# A nanobody against an SgcJ/EcaC family oxidoreductase

The target is an SgcJ/EcaC family oxidoreductase from Pseudonocardia sp.

Target sequence: MTHPRAAKDADVDEIRRIVADIETGFNTKDGELTVRHFAEDGWSIGVTGVRVAGREALLDAHRTALAGPLRDQYARYRVGEIAFLRPDVAIAQKYAFATDPQGRPIELDHTMIALYVLVKDGGRWQVAARQNTMAPR

Starting nanobody, numbered sequentially along the chain: QVQLVEYGGGSVQAGGYLRLSCVASGSFLTDSAVGWYRQAPGKERELVASINFSGSTRYADSVKGRFTISRDNAKNTVYLQMNSLKPEDTAVYYCAAADPDDPEYIYWGQGTQVTVSS

Modelled complex:
């Protein structure tokens, strides 16, 4: 059974806003914002296969990277397909593109693709899991 | 899985030089933002230098003009050239890398000791 149209539109808007907040956090080097929407026990797997589990561990990892090697790196995200497996469970695709500080694209030998698993809990969508893939161009 | 290995540490006299290398398995460093960090005994780990995928670099004030970070993508290697070394540069040096477009991960090497004698 599909969502009513108005409720589905609101859920899609919220999921898009979650990804936009992560983009904003990345570009402004705000580690808290990059993990704000993760579930407390949410986890992520990076392109190298390393898993970071728990919002607190993610916050520490994100802050370290954003203050260090990612300090001068910028990105633009594009949300691809969002599919609702249940009214309260969604999967979403996110594409990431490197940019300069003004948002102009930089050509790389790869494209970053992420799969998000999101769960609505207490009326709010949260990222339960994320996995990154580096796809060659 | 990614493995980072630091080379080039050792002991030198003040005023000397060393060149550190950070080598990664696979081609992951080609597209990664990379940083060199150091930690002296009893001190917090501090960022010394970083390089992004487009070649933009940043340095701690304490090393500006003395240290140079560079990348050789063909060798999947990032270097730290350390000139005019001082005893206060004594530390374990670590390289670290993150996913290029996503803040989720930073991976550390095991570290290499640099000791500068007065």
């Amino acid at each position: 059974m599909t969502h009513p149209r108005a409720a589905k539109d609101a859920d899609v808007d919220e999921i898009r806003r979650i990804v936009a907040d992560i983009e904003t956090g990345f570009n402004t080097k705000d580690g808290e914002l990059t993990v704000r929407h993760f579930a407390e026990d949410g986890w992520s797997i990076g392109v190298t296969g390393v898993r970071v589990a728990g919002r607190e561990a993610l916050l520490d990892a994100h802050r370290t990277a954003l203050a260090g090697p990612l300090r001068d790196q910028y990105a633009r995200y594009r949300v691809g397909e969002i599919a609702f497996l249940r009214p309260d469970v969604a999967i979403a695709q996110k594409y990431a593109f490197a940019t300069d500080p003004q948002g102009r694209p930089i050509e790389l030998d790869h494209t970053m693709i992420a799969l998000y698993v999101l769960v609505k809990d207490g009326g709010r969508w949260q990222v339960a899991a994320r996995q990154n893939t580096m796809a060659p161009r | 899985q990614v493995q980072l290995v630091e080379y080039g540490g050792g002991s030198v006299q003040a005023g000397g030089y060393l060149r550190l290398s950070c080598v990664a398995s696979g081609s992951f460093l080609t597209d990664s933002a990379v940083g060199w960090y150091r930690q002296a005994p009893g001190k917090e780990r501090e960022l010394v230098a970083s390089i992004n995928f487009s070649g933009s670099t940043r340095y701690a004030d304490s090393v500006k003009g003395r240290f140079t970070i560079s990348r050789d993508n063909a060798k999947n290697t990032v270097y730290l050239q350390m000139n005019s070394l001082k005893p206060e540069d004594t530390a374990v040096y670590y390289c670290a890398a993150a996913d290029p477009d996503d803040p989720e991960y930073i991976y550390w090497g095991q570290g290499t000791q640099v000791t500068v004698s007065s």

All structures and outcomes here come from computation, and no affinity has been measured.

## CDR3 and its neighbouring loops

Problem. How does p.Ala33Val + p.Arg58Tyr + p.Pro100Ala + p.Asp101Glu, spanning all three CDRs, compare with the starting design?

Solution. The variant ranks worse. Tyr58 still touches target Arg71 but cannot keep arginine's salt bridge to Asp72, and Ala100 gives up proline's packing on target His110 and Met112. Val33 and Glu101 add contacts with target Gln73 and Ala96, respectively. No single replacement can be blamed.

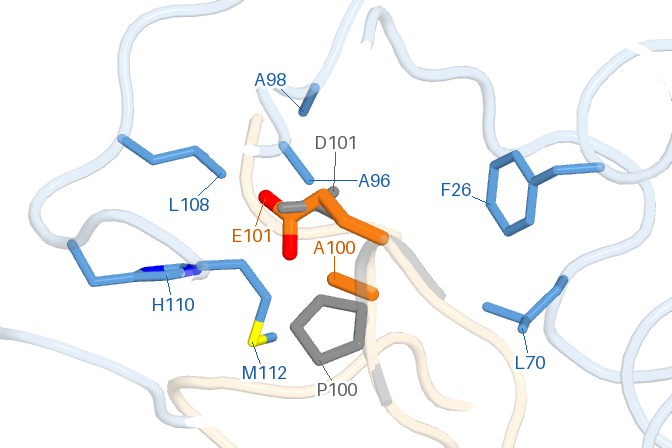
p.Asp101Glu and p.Pro100Ala near target Ala96, His110 and Met112, with old side chains gray, new ones orange and target residues blue. Each close-up shows one of several predicted models, with close polar atoms joined by dashes; the text goes by what most predictions agree on, which may be fewer bonds.

Problem. What does p.Asp102Phe do in CDR3?

Solution. It is predicted to be strongly deleterious, and no reliable pose emerges. Asp102 forms salt bridges with target Lys94 and Arg130 and a hydrogen bond with Asn132. A bulky, nonpolar ring probably cannot satisfy this polar site.

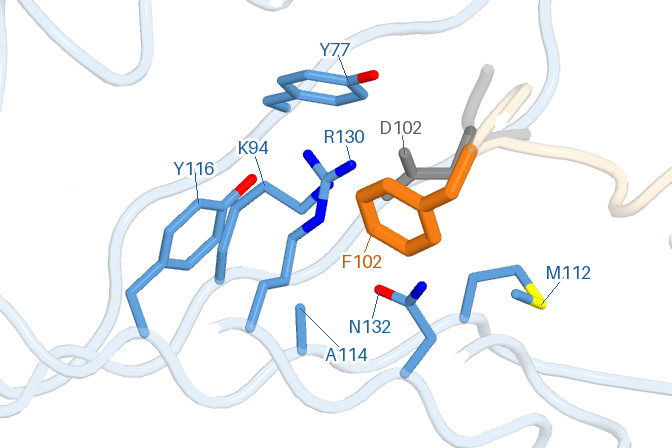
p.Asp102Phe with target Lys94, Arg130 and Asn132.

Problem. How does the adjacent p.Pro103Leu fare?

Solution. Predicted affinity decreases. Leucine keeps proline's packing on target Phe26, Thr34, His62 and Leu66 and reaches Leu70, but the backbone hydrogen bond to His62 disappears, as does one from binder Asp101 to target Tyr77. Proline's compact ring may help shape the loop.

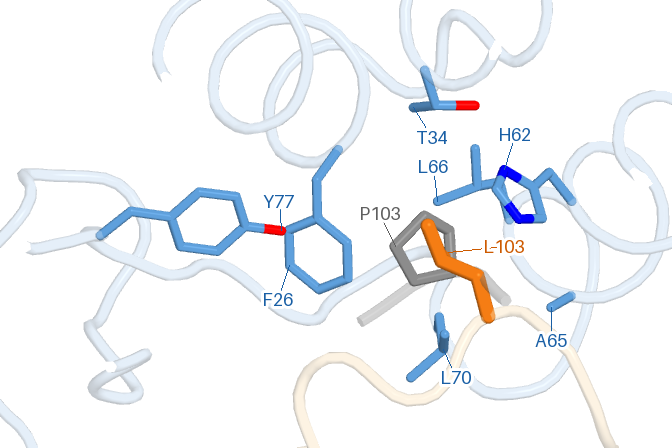
p.Pro103Leu with target Phe26, His62, Leu66 and Leu70.

Problem. What follows from p.Ser50Arg + p.Phe53Tyr + p.Ala98Leu + p.Pro103Ser, in CDR2 and CDR3?

Solution. The variant ranks far worse and cannot be placed with confidence. Binder Ser50 only grazes target Gly68 and Pro69, and binder Ala98 rests on target Leu70. Enlarging them might cause crowding, but the loss of Pro103 or the change at 53 could also be responsible.

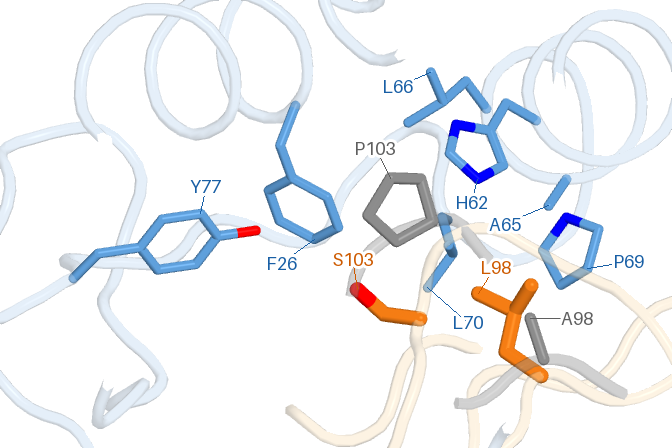
p.Pro103Ser and p.Ala98Leu, laid onto the earlier design's pose, near target Phe26, His62 and Leu70.

## CDR2 and the contacts around target His110

Problem. What is the effect of p.Arg58Ser in CDR2?

Solution. It is predicted to be neutral, so the starting design stays. Arg58 pairs with target Asp72 but also lies against the positive Arg71, whereas serine makes no lasting contact. Attraction and repulsion may roughly cancel.

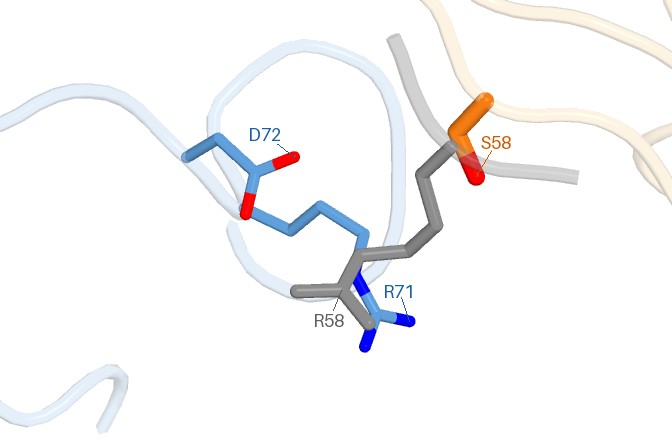
p.Arg58Ser with target Arg71 and Asp72.

Problem. How does p.Asp31Asn + p.Glu104Asp, in CDR1 and CDR3, compare?

Solution. The pair is predicted to be tolerated, without gain, and is not kept. Asn31 preserves the hydrogen bond to target His110 and adds packing on Met134. The shorter Asp104 still bonds to target Ser44, Asn132 and Arg130, and adds His62. Both replacements conserve the main polar contacts, which may explain the tie.

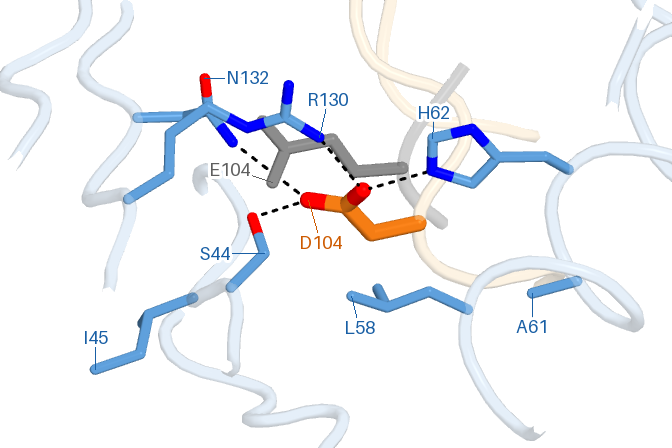
p.Glu104Asp with target Ser44, His62, Arg130 and Asn132.

Problem. What happens with p.Phe53Val in CDR2?

Solution. Predicted affinity increases greatly, making this the best design so far. Phenylalanine packs on target Gln73, Ala98, Ile106 and Leu108. Valine keeps Ile106 and Leu108, and its backbone now hydrogen-bonds to Gln73. Binder Asp31 also gains a bond to the backbone of target His110. The smaller hydrophobic side chain may let these loops settle more favorably.

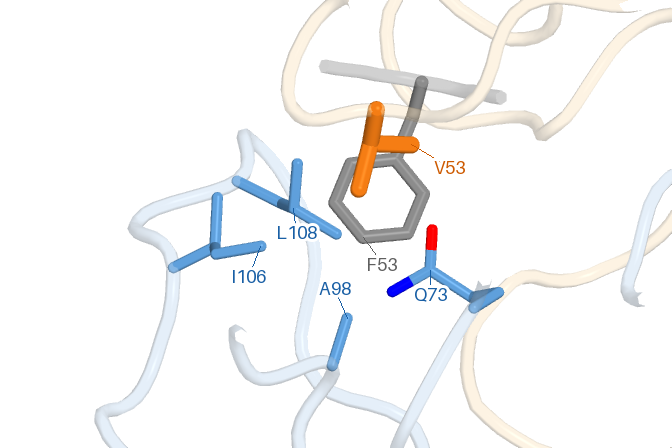
p.Phe53Val with target Gln73, Ala98, Ile106 and Leu108.

Problem. With Val53 in place, what does p.Asn52Thr + p.Asp101Leu do in CDR2 and CDR3?

Solution. It is predicted to be beneficial, and both replacements carry forward. Thr52 exchanges a hydrogen bond to the backbone of target Asp72 for packing on Asp72 and Gln73. Leu101 gives up hydrogen bonds to target Tyr77, Ala98 and His110 and lies against Ala96, Phe97, Ala98, Thr111 and Met112. This largely nonpolar strand surface plausibly suits leucine better than a carboxylate, though neither replacement is tried alone.

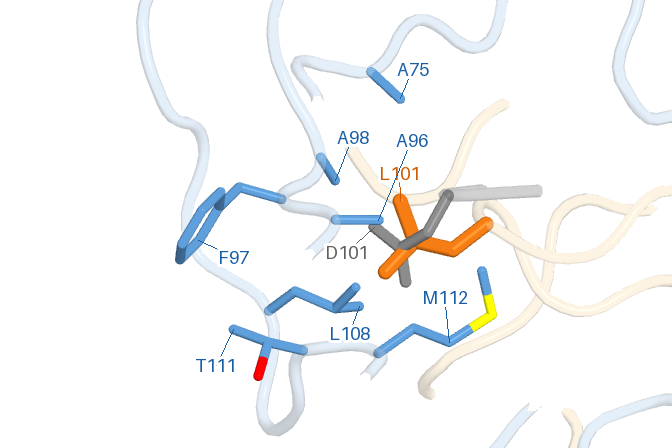
p.Asp101Leu with target Ala96, Phe97, Ala98, Thr111 and Met112.

## Contacts with the target's loops

Problem. How does p.Arg58Lys + p.Asp102Glu, which preserves a charge in each of CDR2 and CDR3, rank against the best design so far?

Solution. It ranks far worse. Lys58 keeps the salt bridge to target Asp72. Asp102 by now packs on target Gly46 and Val47 and hydrogen-bonds to the Val47 backbone and Asn132. The longer glutamate abandons these for Lys94, Tyr116 and Arg130. Fit may matter more than charge here, although lysine's share is unknown.

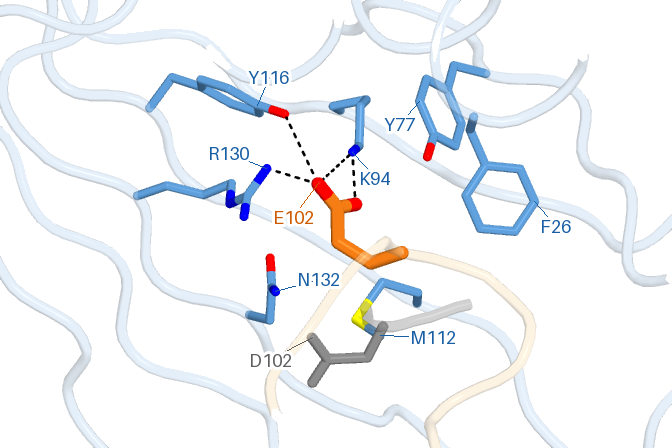
p.Asp102Glu with target Lys94, Tyr116, Arg130 and Asn132.

Problem. What comes of p.Ser54Val + p.Ile106Val, in CDR2 and CDR3?

Solution. Predicted affinity is essentially unchanged, and the variant is set aside. Val54 packs on target Ile106, which serine only brushes. Binder Val106 covers target Thr64, Ala65 and Pro69 as isoleucine does, so the extra carbon seems dispensable.

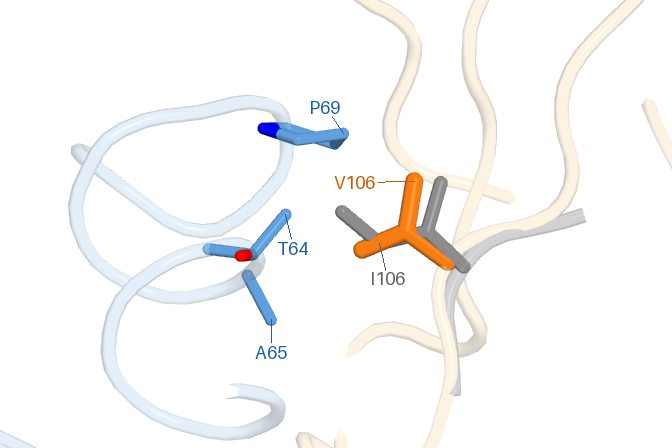
p.Ile106Val with target Thr64, Ala65 and Pro69.

Problem. How does p.Asp102Leu fare in CDR3?

Solution. This replacement is predicted to be highly damaging. Leucine packs on target Met112 and Asn132 but cannot make aspartate's hydrogen bonds to Val47 and Asn132. Together with the phenylalanine and glutamate variants, this suggests a need for a short, polar side chain.

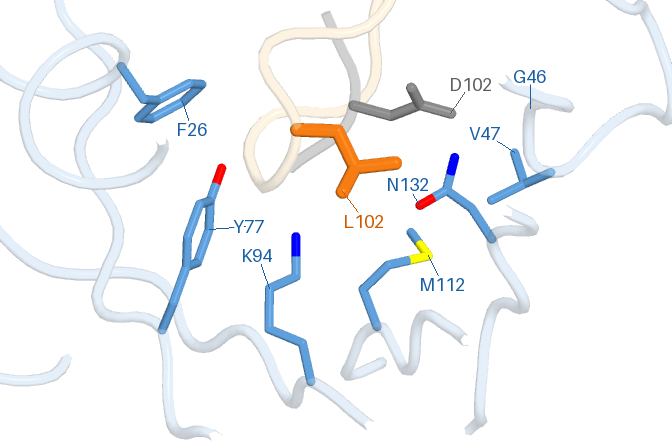
p.Asp102Leu with target Val47, Met112 and Asn132.

Problem. What does p.Val34Pro + p.Arg58Lys do in CDR1 and CDR2?

Solution. Predicted affinity decreases sharply. Lys58 still pairs with target Asp72, and position 34 has little contact before or after. However, binder Ala33 loses target Pro69, and Val53 loses its backbone bond to target Gln73. Proline may distort the supporting backbone, but Lys58 appears only in poorly ranked combinations and cannot be cleared.

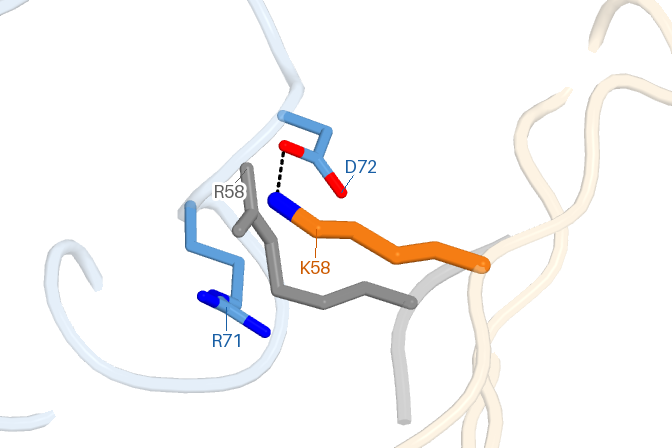
p.Arg58Lys with target Arg71 and Asp72.

## Along CDR3

Problem. What is the effect of p.Pro103Tyr?

Solution. The variant ranks worse. Tyrosine retains proline's contacts with target Phe26 and His62 and adds Leu70, while binder Pro100 loses target Leu108. As with leucine, extra reach apparently fails to make up for proline's shape.

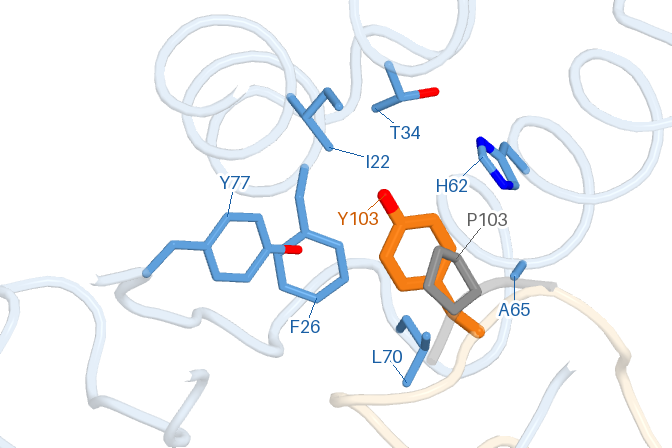
p.Pro103Tyr with target Phe26, His62 and Leu70.

Problem. How does p.Tyr105Leu compare?

Solution. It is predicted to be deleterious. Both side chains pack on target Val50, so the local contacts do not explain the result. Binder Asp102 loses its hydrogen bond to target Asn132, suggesting an indirect effect.

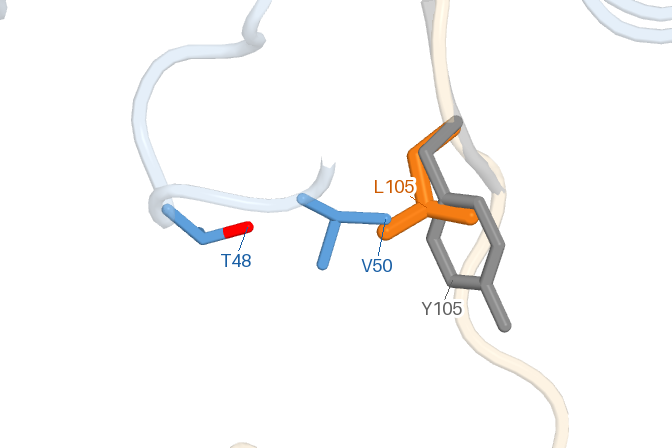
p.Tyr105Leu with target Thr48 and Val50.

Problem. What follows from p.Pro100Ala + p.Glu104Asp + p.Tyr105Asn + p.Ile106Val?

Solution. The combination is predicted to be advantageous and becomes the best design so far. Asp104 keeps glutamate's bonds to target Ser44, His62 and Arg130 and adds Asn132. Ala100 retains target Gln73 but not Leu108, while Asn105 and Val106 preserve their positions' packing. Credit cannot be assigned, especially as Asp104 and Val106 each appear earlier in neutral pairs.

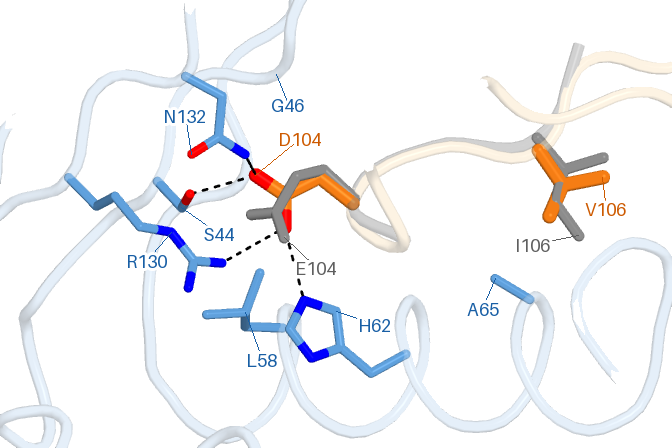
p.Glu104Asp and p.Ile106Val with target Ser44, His62, Ala65, Arg130 and Asn132.

Problem. What does p.Ala96Pro + p.Leu101Asn + p.Asp102Pro + p.Asp104Glu do to this loop?

Solution. The variant ranks far worse. Pro96 gains packing on target Pro69, and Asn101 hydrogen-bonds to target Tyr77 but loses Phe97, Ala98 and Thr111. Pro102 forfeits the hydrogen bonds to target Val47 and Asn132, and Glu104 those to His62 and Asn132. Losing Asp102 is a likely contributor, though it is not isolated here.

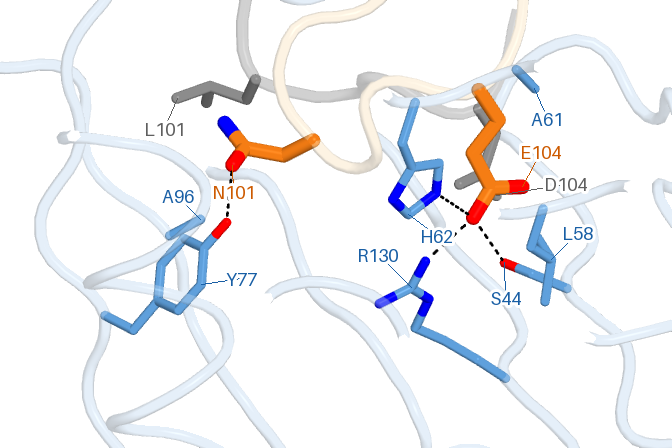
p.Asp104Glu and p.Leu101Asn with target Ser44, His62, Tyr77, Ala96 and Arg130.

## The whole interface

The best design overall carries p.Asn52Thr + p.Phe53Val + p.Pro100Ala + p.Asp101Leu + p.Glu104Asp + p.Tyr105Asn + p.Ile106Val. It ranks far better than the start, and its interface is predicted with confidence.

Final sequence: QVQLVEYGGGSVQAGGYLRLSCVASGSFLTDSAVGWYRQAPGKERELVASITVSGSTRYADSVKGRFTISRDNAKNTVYLQMNSLKPEDTAVYYCAAADALDPDNVYWGQGTQVTVSS

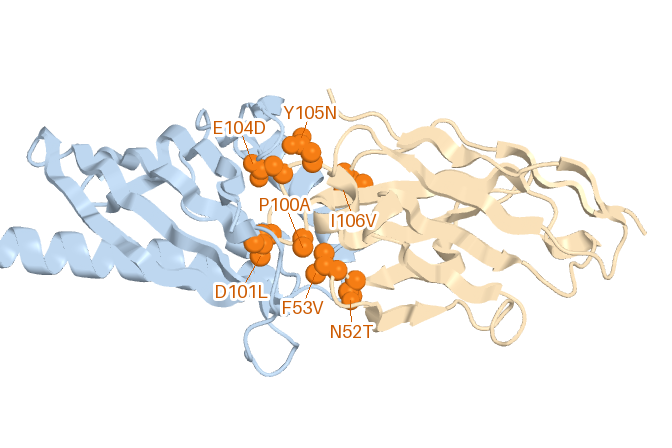
The final complex, with the target pale blue, the binder pale orange and side chains that differ from the start as orange spheres.

The predictions favor a CDR3 that combines nonpolar packing with well-placed acids. Binder Asp102, bonded to target Val47 and Asn132, appears essential, since every variant replacing it ranks far worse. Pro103 suits target Phe26 and His62, and an acid at 104 meets target Ser44, His62 and Arg130. On evidence from combinations, leucine suits 101 against the target's strands, and either valine or isoleucine serves at 106 near target Pro69.

In CDR2, the predictions favor a small hydrophobic residue at 53, with its backbone bonded to target Gln73, while the salt bridge from binder Arg58 seems optional. They argue against longer or nonpolar side chains at 102, bulkier ones at 103, leucine at 105 and, less certainly, new prolines at 34 or 96 and lysine at 58.